Client: The target is a PPC domain-containing protein from the Parcubacteria group, possibly just one domain of it: MQVIASHGNQFVFNLARGEELFETLLSWCKENNIAGATLTGLGAADELELAYYHLPTQTYERHQINEEVEILSLNGNLGTLKGEKMLHIHGVFGKRDLSTFGGHLFRLRVSGACEIHLTVLPAPLNRSFDEKTGLNLLCRM

The starting binder is a nanobody: QVQLVETGGGLVQPGGSLRLSCTASGFTFSVFDMTWYRQAPGKQRELVAVINARGTSTNYTDSVRGRFTISRDNTKNMVYLQMNSLKPEDTAVYYCNVPEIFSWGQGTQVTVSS

Computed backbone of the complex, before any changes:
Amino acid sequence: MQVIASHGNQFVFNLARGEELFETLLSWCKENNIAGATLTGLGAADELELAYYHLPTQTYERHQINEEVEILSLNGNLGTLKGEKMLHIHGVFGKRDLSTFGGHLFRLRVSGACEIHLTVLPAPLNRSFDEKTGLNLLCRM
Amino acid sequence: QVQLVETGGGLVQPGGSLRLSCTASGFTFSVFDMTWYRQAPGKQRELVAVINARGTSTNYTDSVRGRFTISRDNTKNMVYLQMNSLKPEDTAVYYCNVPEIFSWGQGTQVTVSS
Repeated sequence: MQVIASHGNQFVFNLARGEELFETLLSWCKENNIAGATLTGLGAADELELAYYHLPTQTYERHQINEEVEILSLNGNLGTLKGEKMLHIHGVFGKRDLSTFGGHLFRLRVSGACEIHLTVLPAPLNRSFDEKTGLNLLCRM
Repeated sequence: QVQLVETGGGLVQPGGSLRLSCTASGFTFSVFDMTWYRQAPGKQRELVAVINARGTSTNYTDSVRGRFTISRDNTKNMVYLQMNSLKPEDTAVYYCNVPEIFSWGQGTQVTVSS
């Protein structure tokens, strides 16, 4: 991963072919002591895992996609849950026929490139487990 | 440090059974969903099974549904994969994982061969 630009609390990254989005971003955030951030992104991927959260069963319905796709939109944040840094990302993707699909993102391998804009927040984004939803929700400390 | 350590792999004949274990440490295990993945030589890593944080719901990839059972023990920080009716196609390295915090173990080899 290459830091293309850095301006105050703003960072632009380029992820290269073969890099995994979560591994690469979390590693950088840990090394740079990022306590909270927002992010957006676009690019191309050739392997990803998406999910739909089924609230009645409190579990993710996971789908693996092993084909070349456009990354039309990534939206997410970096937070902290019980002392661990955690990425929460949703994405929208385009197939070769330009049909679109999306969901909660668990894994993404970069194919052509992936461009990430990250905004560092002055304070942590804290998460805690919510019994009612089974989700690790953003919370006030 | 977040650590996931897989054990229980080995060589087994077709139709046989194995039970994989994953020991988790260094994080609050009970608030995360847990996942088993596998990777065969020359293939992409694939999802095998998922279990939610509370252990009340599970899901499986079609190729293992009815043969594999995922379970967890939140008092021991353990996740398990019971693998029955094993086939040569199940030969792979098996990993437990928490994708959202990007934690992978080294995996455990399962080989199904006559």

Where do they meet?

Consultant: Every structure and outcome here is computed, not measured. With each chain numbered sequentially, CDR1 lies against target L81, K82 and E84, CDR2 against T57 to R62 and F129, and CDR3 against F22, E23, M86 and F106. The framework also reaches target E49, Q64 and N66. Each candidate is compared with the reference, the best design so far.

Client: Binder F102, in CDR3, rests on target F22 and E23. True or false: F102Y would cost some binding.

Consultant: False; it is predicted to gain binding and becomes the reference. Tyrosine keeps both contacts, reaches target E20 and hydrogen-bonds to E23. Its hydroxyl probably suits this acidic patch.

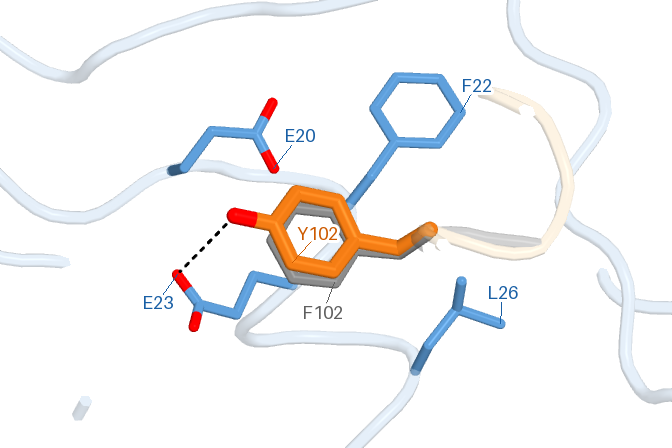
F102Y beside target E20, F22, E23 and L26, with the old side chain gray, the new one orange and the target's residues blue. These views use one predicted model apiece and draw its polar contacts as dashes; some don't hold up in repeat predictions, and the text doesn't count them.

Client: Binder Y102 now holds those contacts. True or false: Y102V makes a weaker binder.

Consultant: True, it is predicted to be weaker, so tyrosine stays. Valine touches target F22, E23 and L26 but loses E20 and the hydrogen bond, which a nonpolar side chain cannot supply. Binder E100 also loses its backbone bond to target L87.

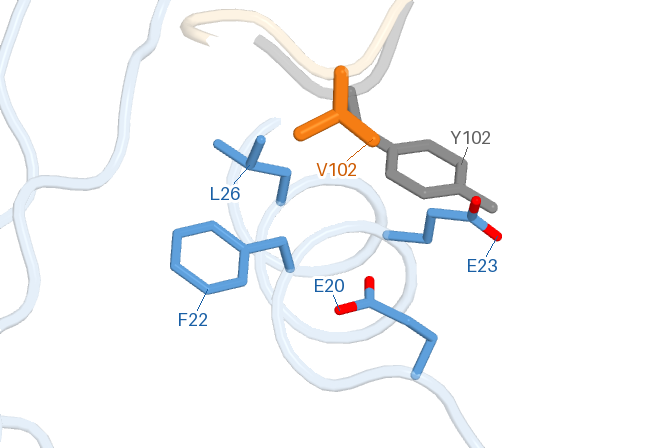
Y102V with target E20, F22, E23 and L26.

Client: Binder F32, in CDR1, touches target L81, and V50, in CDR2, touches R62. Give a verdict on F32W with V50W: tighter, looser or the same?

Consultant: Tighter, by prediction, and both enter the reference. W32 adds target M86, while W50 keeps R62 and hydrogen-bonds to the backbone of Y60. An indole offers both a broad face and a donor, which may help, but neither mutation can be credited alone.

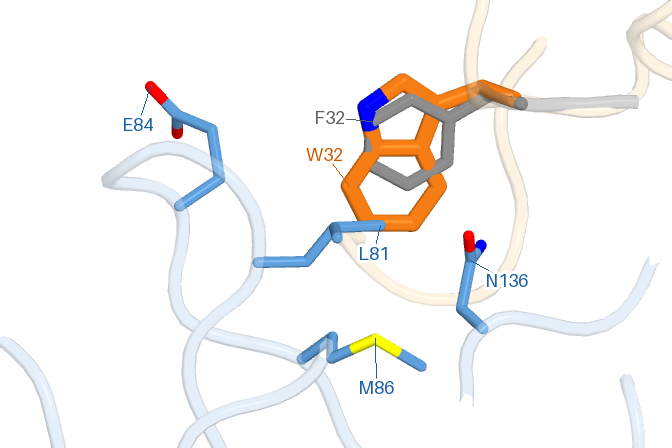
F32W with target L81, E84, M86 and N136.

Client: Binder R54, in CDR2, lies on target F129 and forms a salt bridge with E131. Would swapping the reference for R54L improve our hit?

Consultant: No, the model indicates a setback, and arginine stays. Leucine keeps F129 but offers E131 no polar partner, the likely cost.

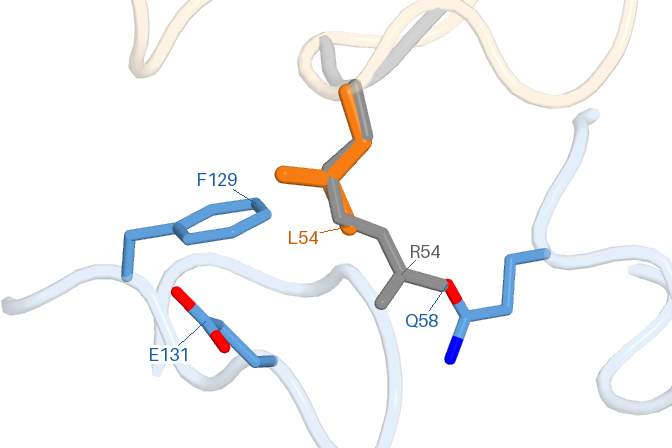
R54L with target Q58, F129 and E131.

Client: Binder V31, in CDR1, contacts target L81 and F129, with a backbone bond to N136; W50 holds Y60 and R62. How would you describe the impact of V31W with W50Y?

Consultant: Strongly negative, most likely, so neither is kept. W31 adds target K82, and Y50 bonds to the backbones of Y60 and R62. However, binder F27 and T28 lose target E84 and K82. The large indole may displace CDR1, though the pair leaves the cause open.

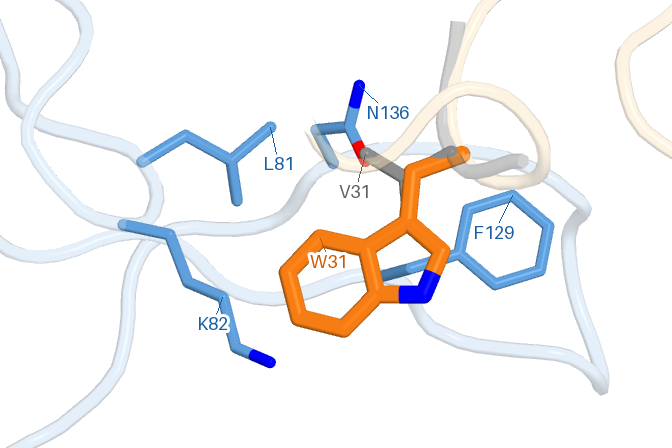
V31W with target L81, K82, F129 and N136.

Client: Binder Y102 touches target E20, F22 and E23. Is Y102N expected to keep, gain or lose binding?

Consultant: Likely to keep it, leaving the reference unchanged. Asparagine retains only E23 of those, but hydrogen-bonds to target R107. That polar link may offset the lost ring.

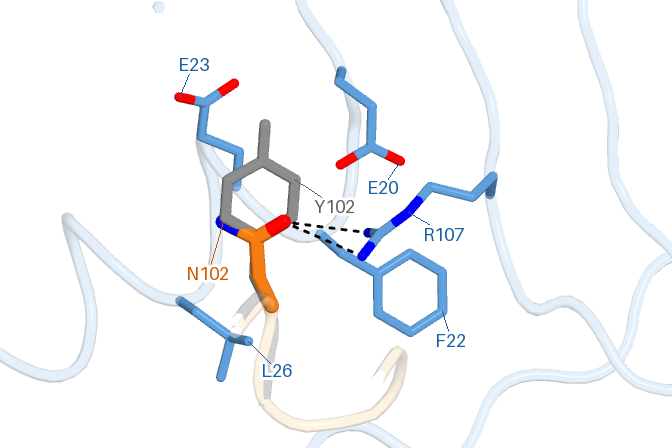
Y102N with target E20, F22, E23, L26 and R107.

Client: Binder F27, in CDR1, meets target E84, and P99, in CDR3, meets F106. True or false: F27Y with P99Y would cost binding.

Consultant: True, a large loss is predicted, and both are dropped. Those contacts survive and Y99 bonds to target H104, but binder V2, T35 and L47 each lose a contact. Proline may be shaping CDR3, although its role is not isolated.

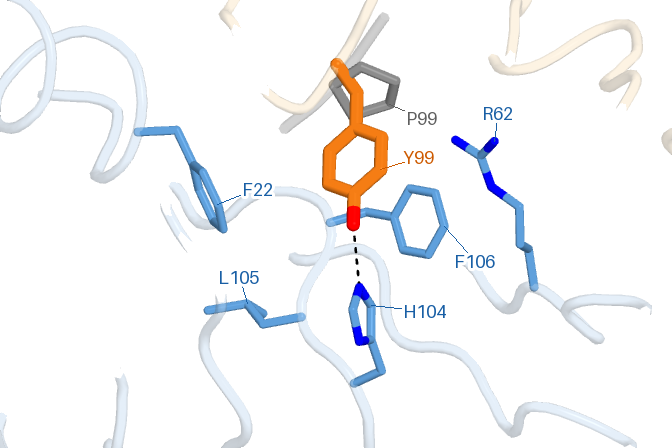
P99Y with target F22, R62, H104, L105 and F106.

Client: Binder R54 pairs with target E131, and Y102 bonds to E23. True or false: R54K with Y102K makes a weaker binder.

Consultant: True, far weaker in the prediction, so the reference stands. K54 preserves the salt bridge. K102 touches target F22, E23 and L26 but places a positive charge near R107. Repulsion is plausible, though either mutation could contribute.

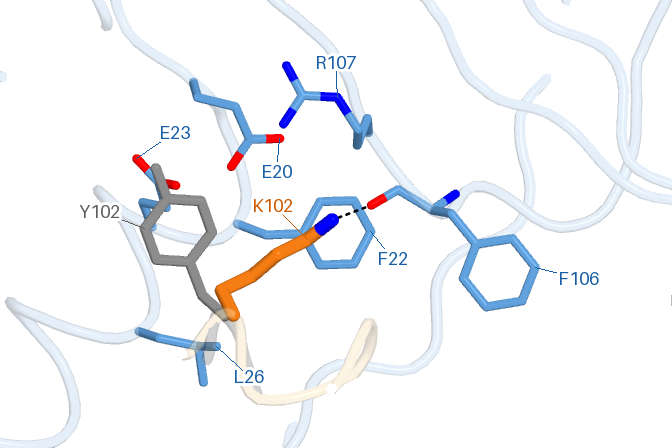
Y102K with target E20, F22, E23, L26, F106 and R107.

Client: Binder S57, in CDR2, bonds to the backbone of target T57 and touches T59. Your verdict on S57T?

Consultant: About the same predicted binding, and serine stays. Threonine repeats both interactions, presumably because it too is small and carries a hydroxyl.

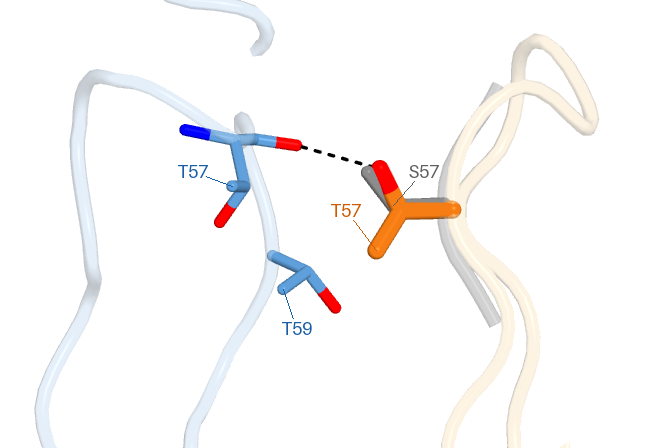
S57T with target T57 and T59.

Client: Binder E100, in CDR3, lies against target M86 and F106, its backbone bonded to that of L87. Would E100F improve our hit?

Consultant: No, it is a major predicted setback and is discarded. The nanobody takes a different pose, with F100 against target N9. The ring may not fit the original arrangement.

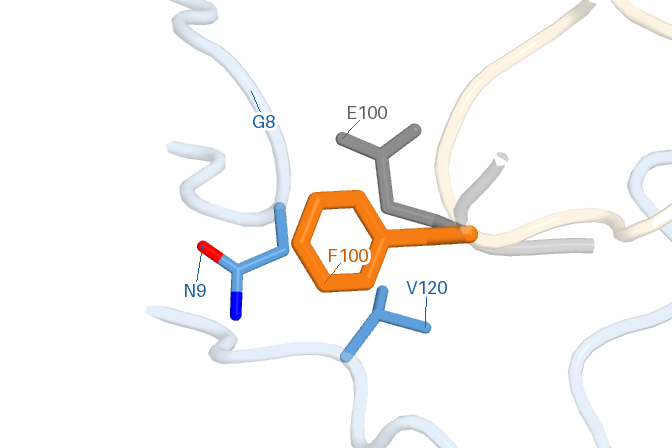
E100F with target G8, N9 and V120, the old binder laid onto the new pose.

Client: What is the impact of Y102L, replacing the binder tyrosine that touches target E20, F22 and E23?

Consultant: Negative, most likely, so Y102 remains. Leucine contacts target F22, E23 and R107 without a hydrogen bond. As with valine, nonpolar contact alone seems insufficient.

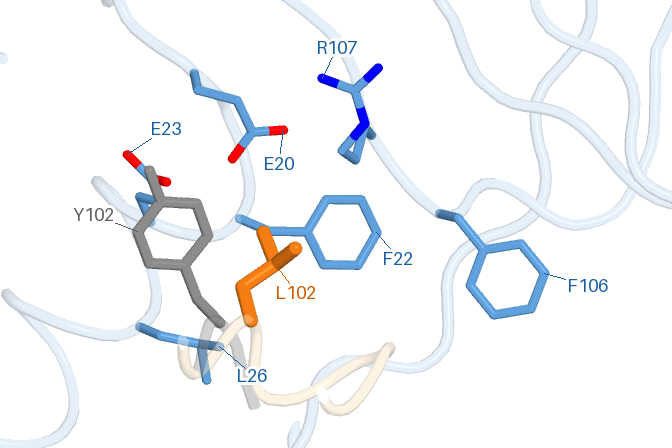
Y102L with target E20, F22, E23, L26, F106 and R107.

Client: In CDR2, binder W50 bonds to the backbone of target Y60 and leans on R62, while N52 bonds to the backbone of Q58. Should W50Q with N52H keep, gain or lose binding?

Consultant: Likely to lose it; neither is retained. Q50 hydrogen-bonds to target R62, and H52 turns to F129 and G134. Giving up the indole's packing and both original backbone bonds may outweigh those gains.

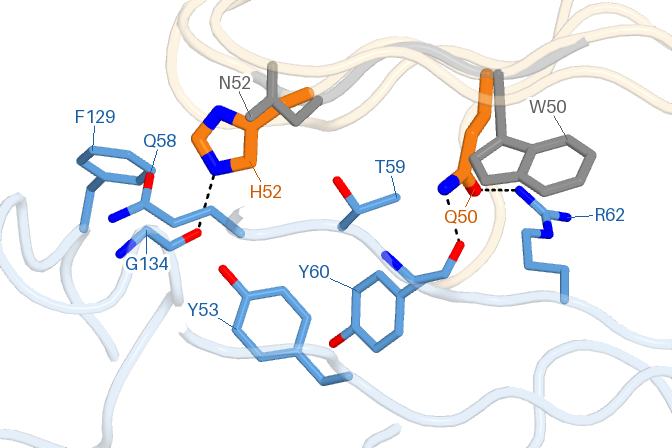
W50Q and N52H with target Y53, Q58, T59, Y60, R62, F129 and G134.

Client: Binder S57 bonds to target T57, and Y102 to E23. True or false: S57D with Y102Q would cost binding.

Consultant: True, the computed loss is large, and the reference holds. D57 bonds to the backbone of target Y60 instead, and Q102 touches F22, E23 and L26 without a hydrogen bond. Binder T35 also loses target R62. The blame cannot be divided.

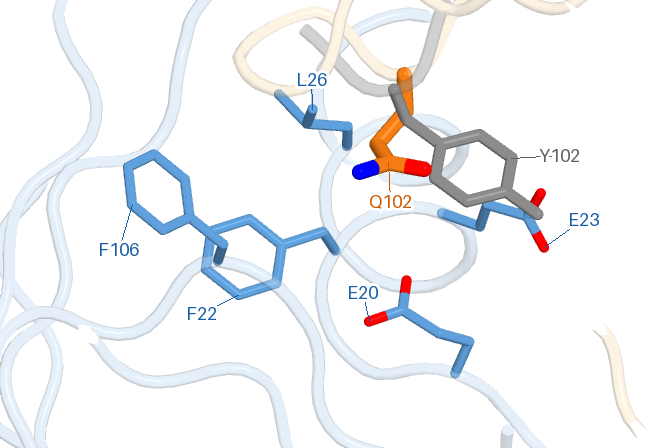
Y102Q with target E20, F22, E23, L26 and F106.

Client: Binder W32 sits against target L81 and M86. True or false: W32V makes a weaker binder.

Consultant: False, it is predicted to be stronger and becomes the reference. Valine only grazes L81, so its own contacts do not explain the gain. Elsewhere, binder N59 bonds to target T59, I101 reaches E84 and Y102 bonds to E20, although E100 loses its bond to L87. Less bulk may let the loops resettle.

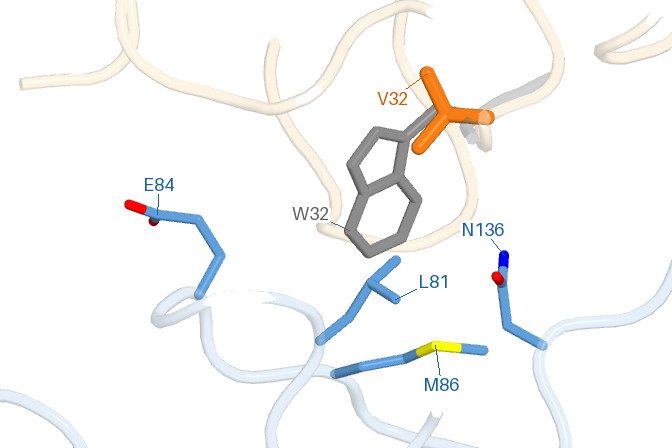
W32V with target L81, E84, M86 and N136.

Client: Binder V31 touches target L81 and F129 and bonds through its backbone to N136. Your verdict on V31A?

Consultant: Looser, by prediction, so valine stays. Alanine keeps F129 and the backbone bond but appears too short to reach L81. Binder T28 also loses target K82.

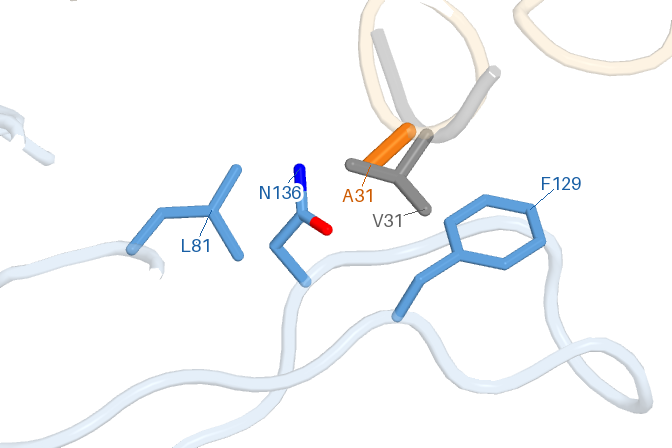
V31A with target L81, F129 and N136.

Client: Which design comes out best?

Consultant: The one carrying F32V, V50W and F102Y, with a confidently modelled interface and much better predicted binding than the start: QVQLVETGGGLVQPGGSLRLSCTASGFTFSVVDMTWYRQAPGKQRELVAWINARGTSTNYTDSVRGRFTISRDNTKNMVYLQMNSLKPEDTAVYYCNVPEIYSWGQGTQVTVSS

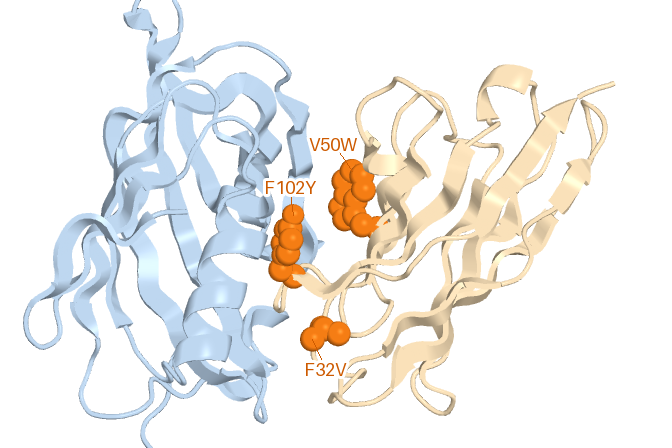
The final complex, target pale blue and binder pale orange, with side chains that differ from the start as orange spheres.

Client: What does this target want from a binder?

Consultant: The predictions favor a hydrogen-bonding side chain at binder 102, facing target E20, E23 and R107: tyrosine, with asparagine about equal. They favor valine at 31 to span target L81 and F129, and valine over tryptophan at 32. Arginine suits 54, although it finally bonds to the backbone of target E131 rather than forming a salt bridge. Serine or threonine suits 57. Tryptophan at 50 fits against target Y60 and R62, but is never tested alone. The unmutated binder T35, Y37 and L47 also hold target R62.

The predictions disfavor aliphatic residues at binder 102, leucine at 54, alanine at 31 and phenylalanine at 100. Tryptophan at 31, tyrosine at 99 and lysine at 102 are suspect, but appear only in paired mutations.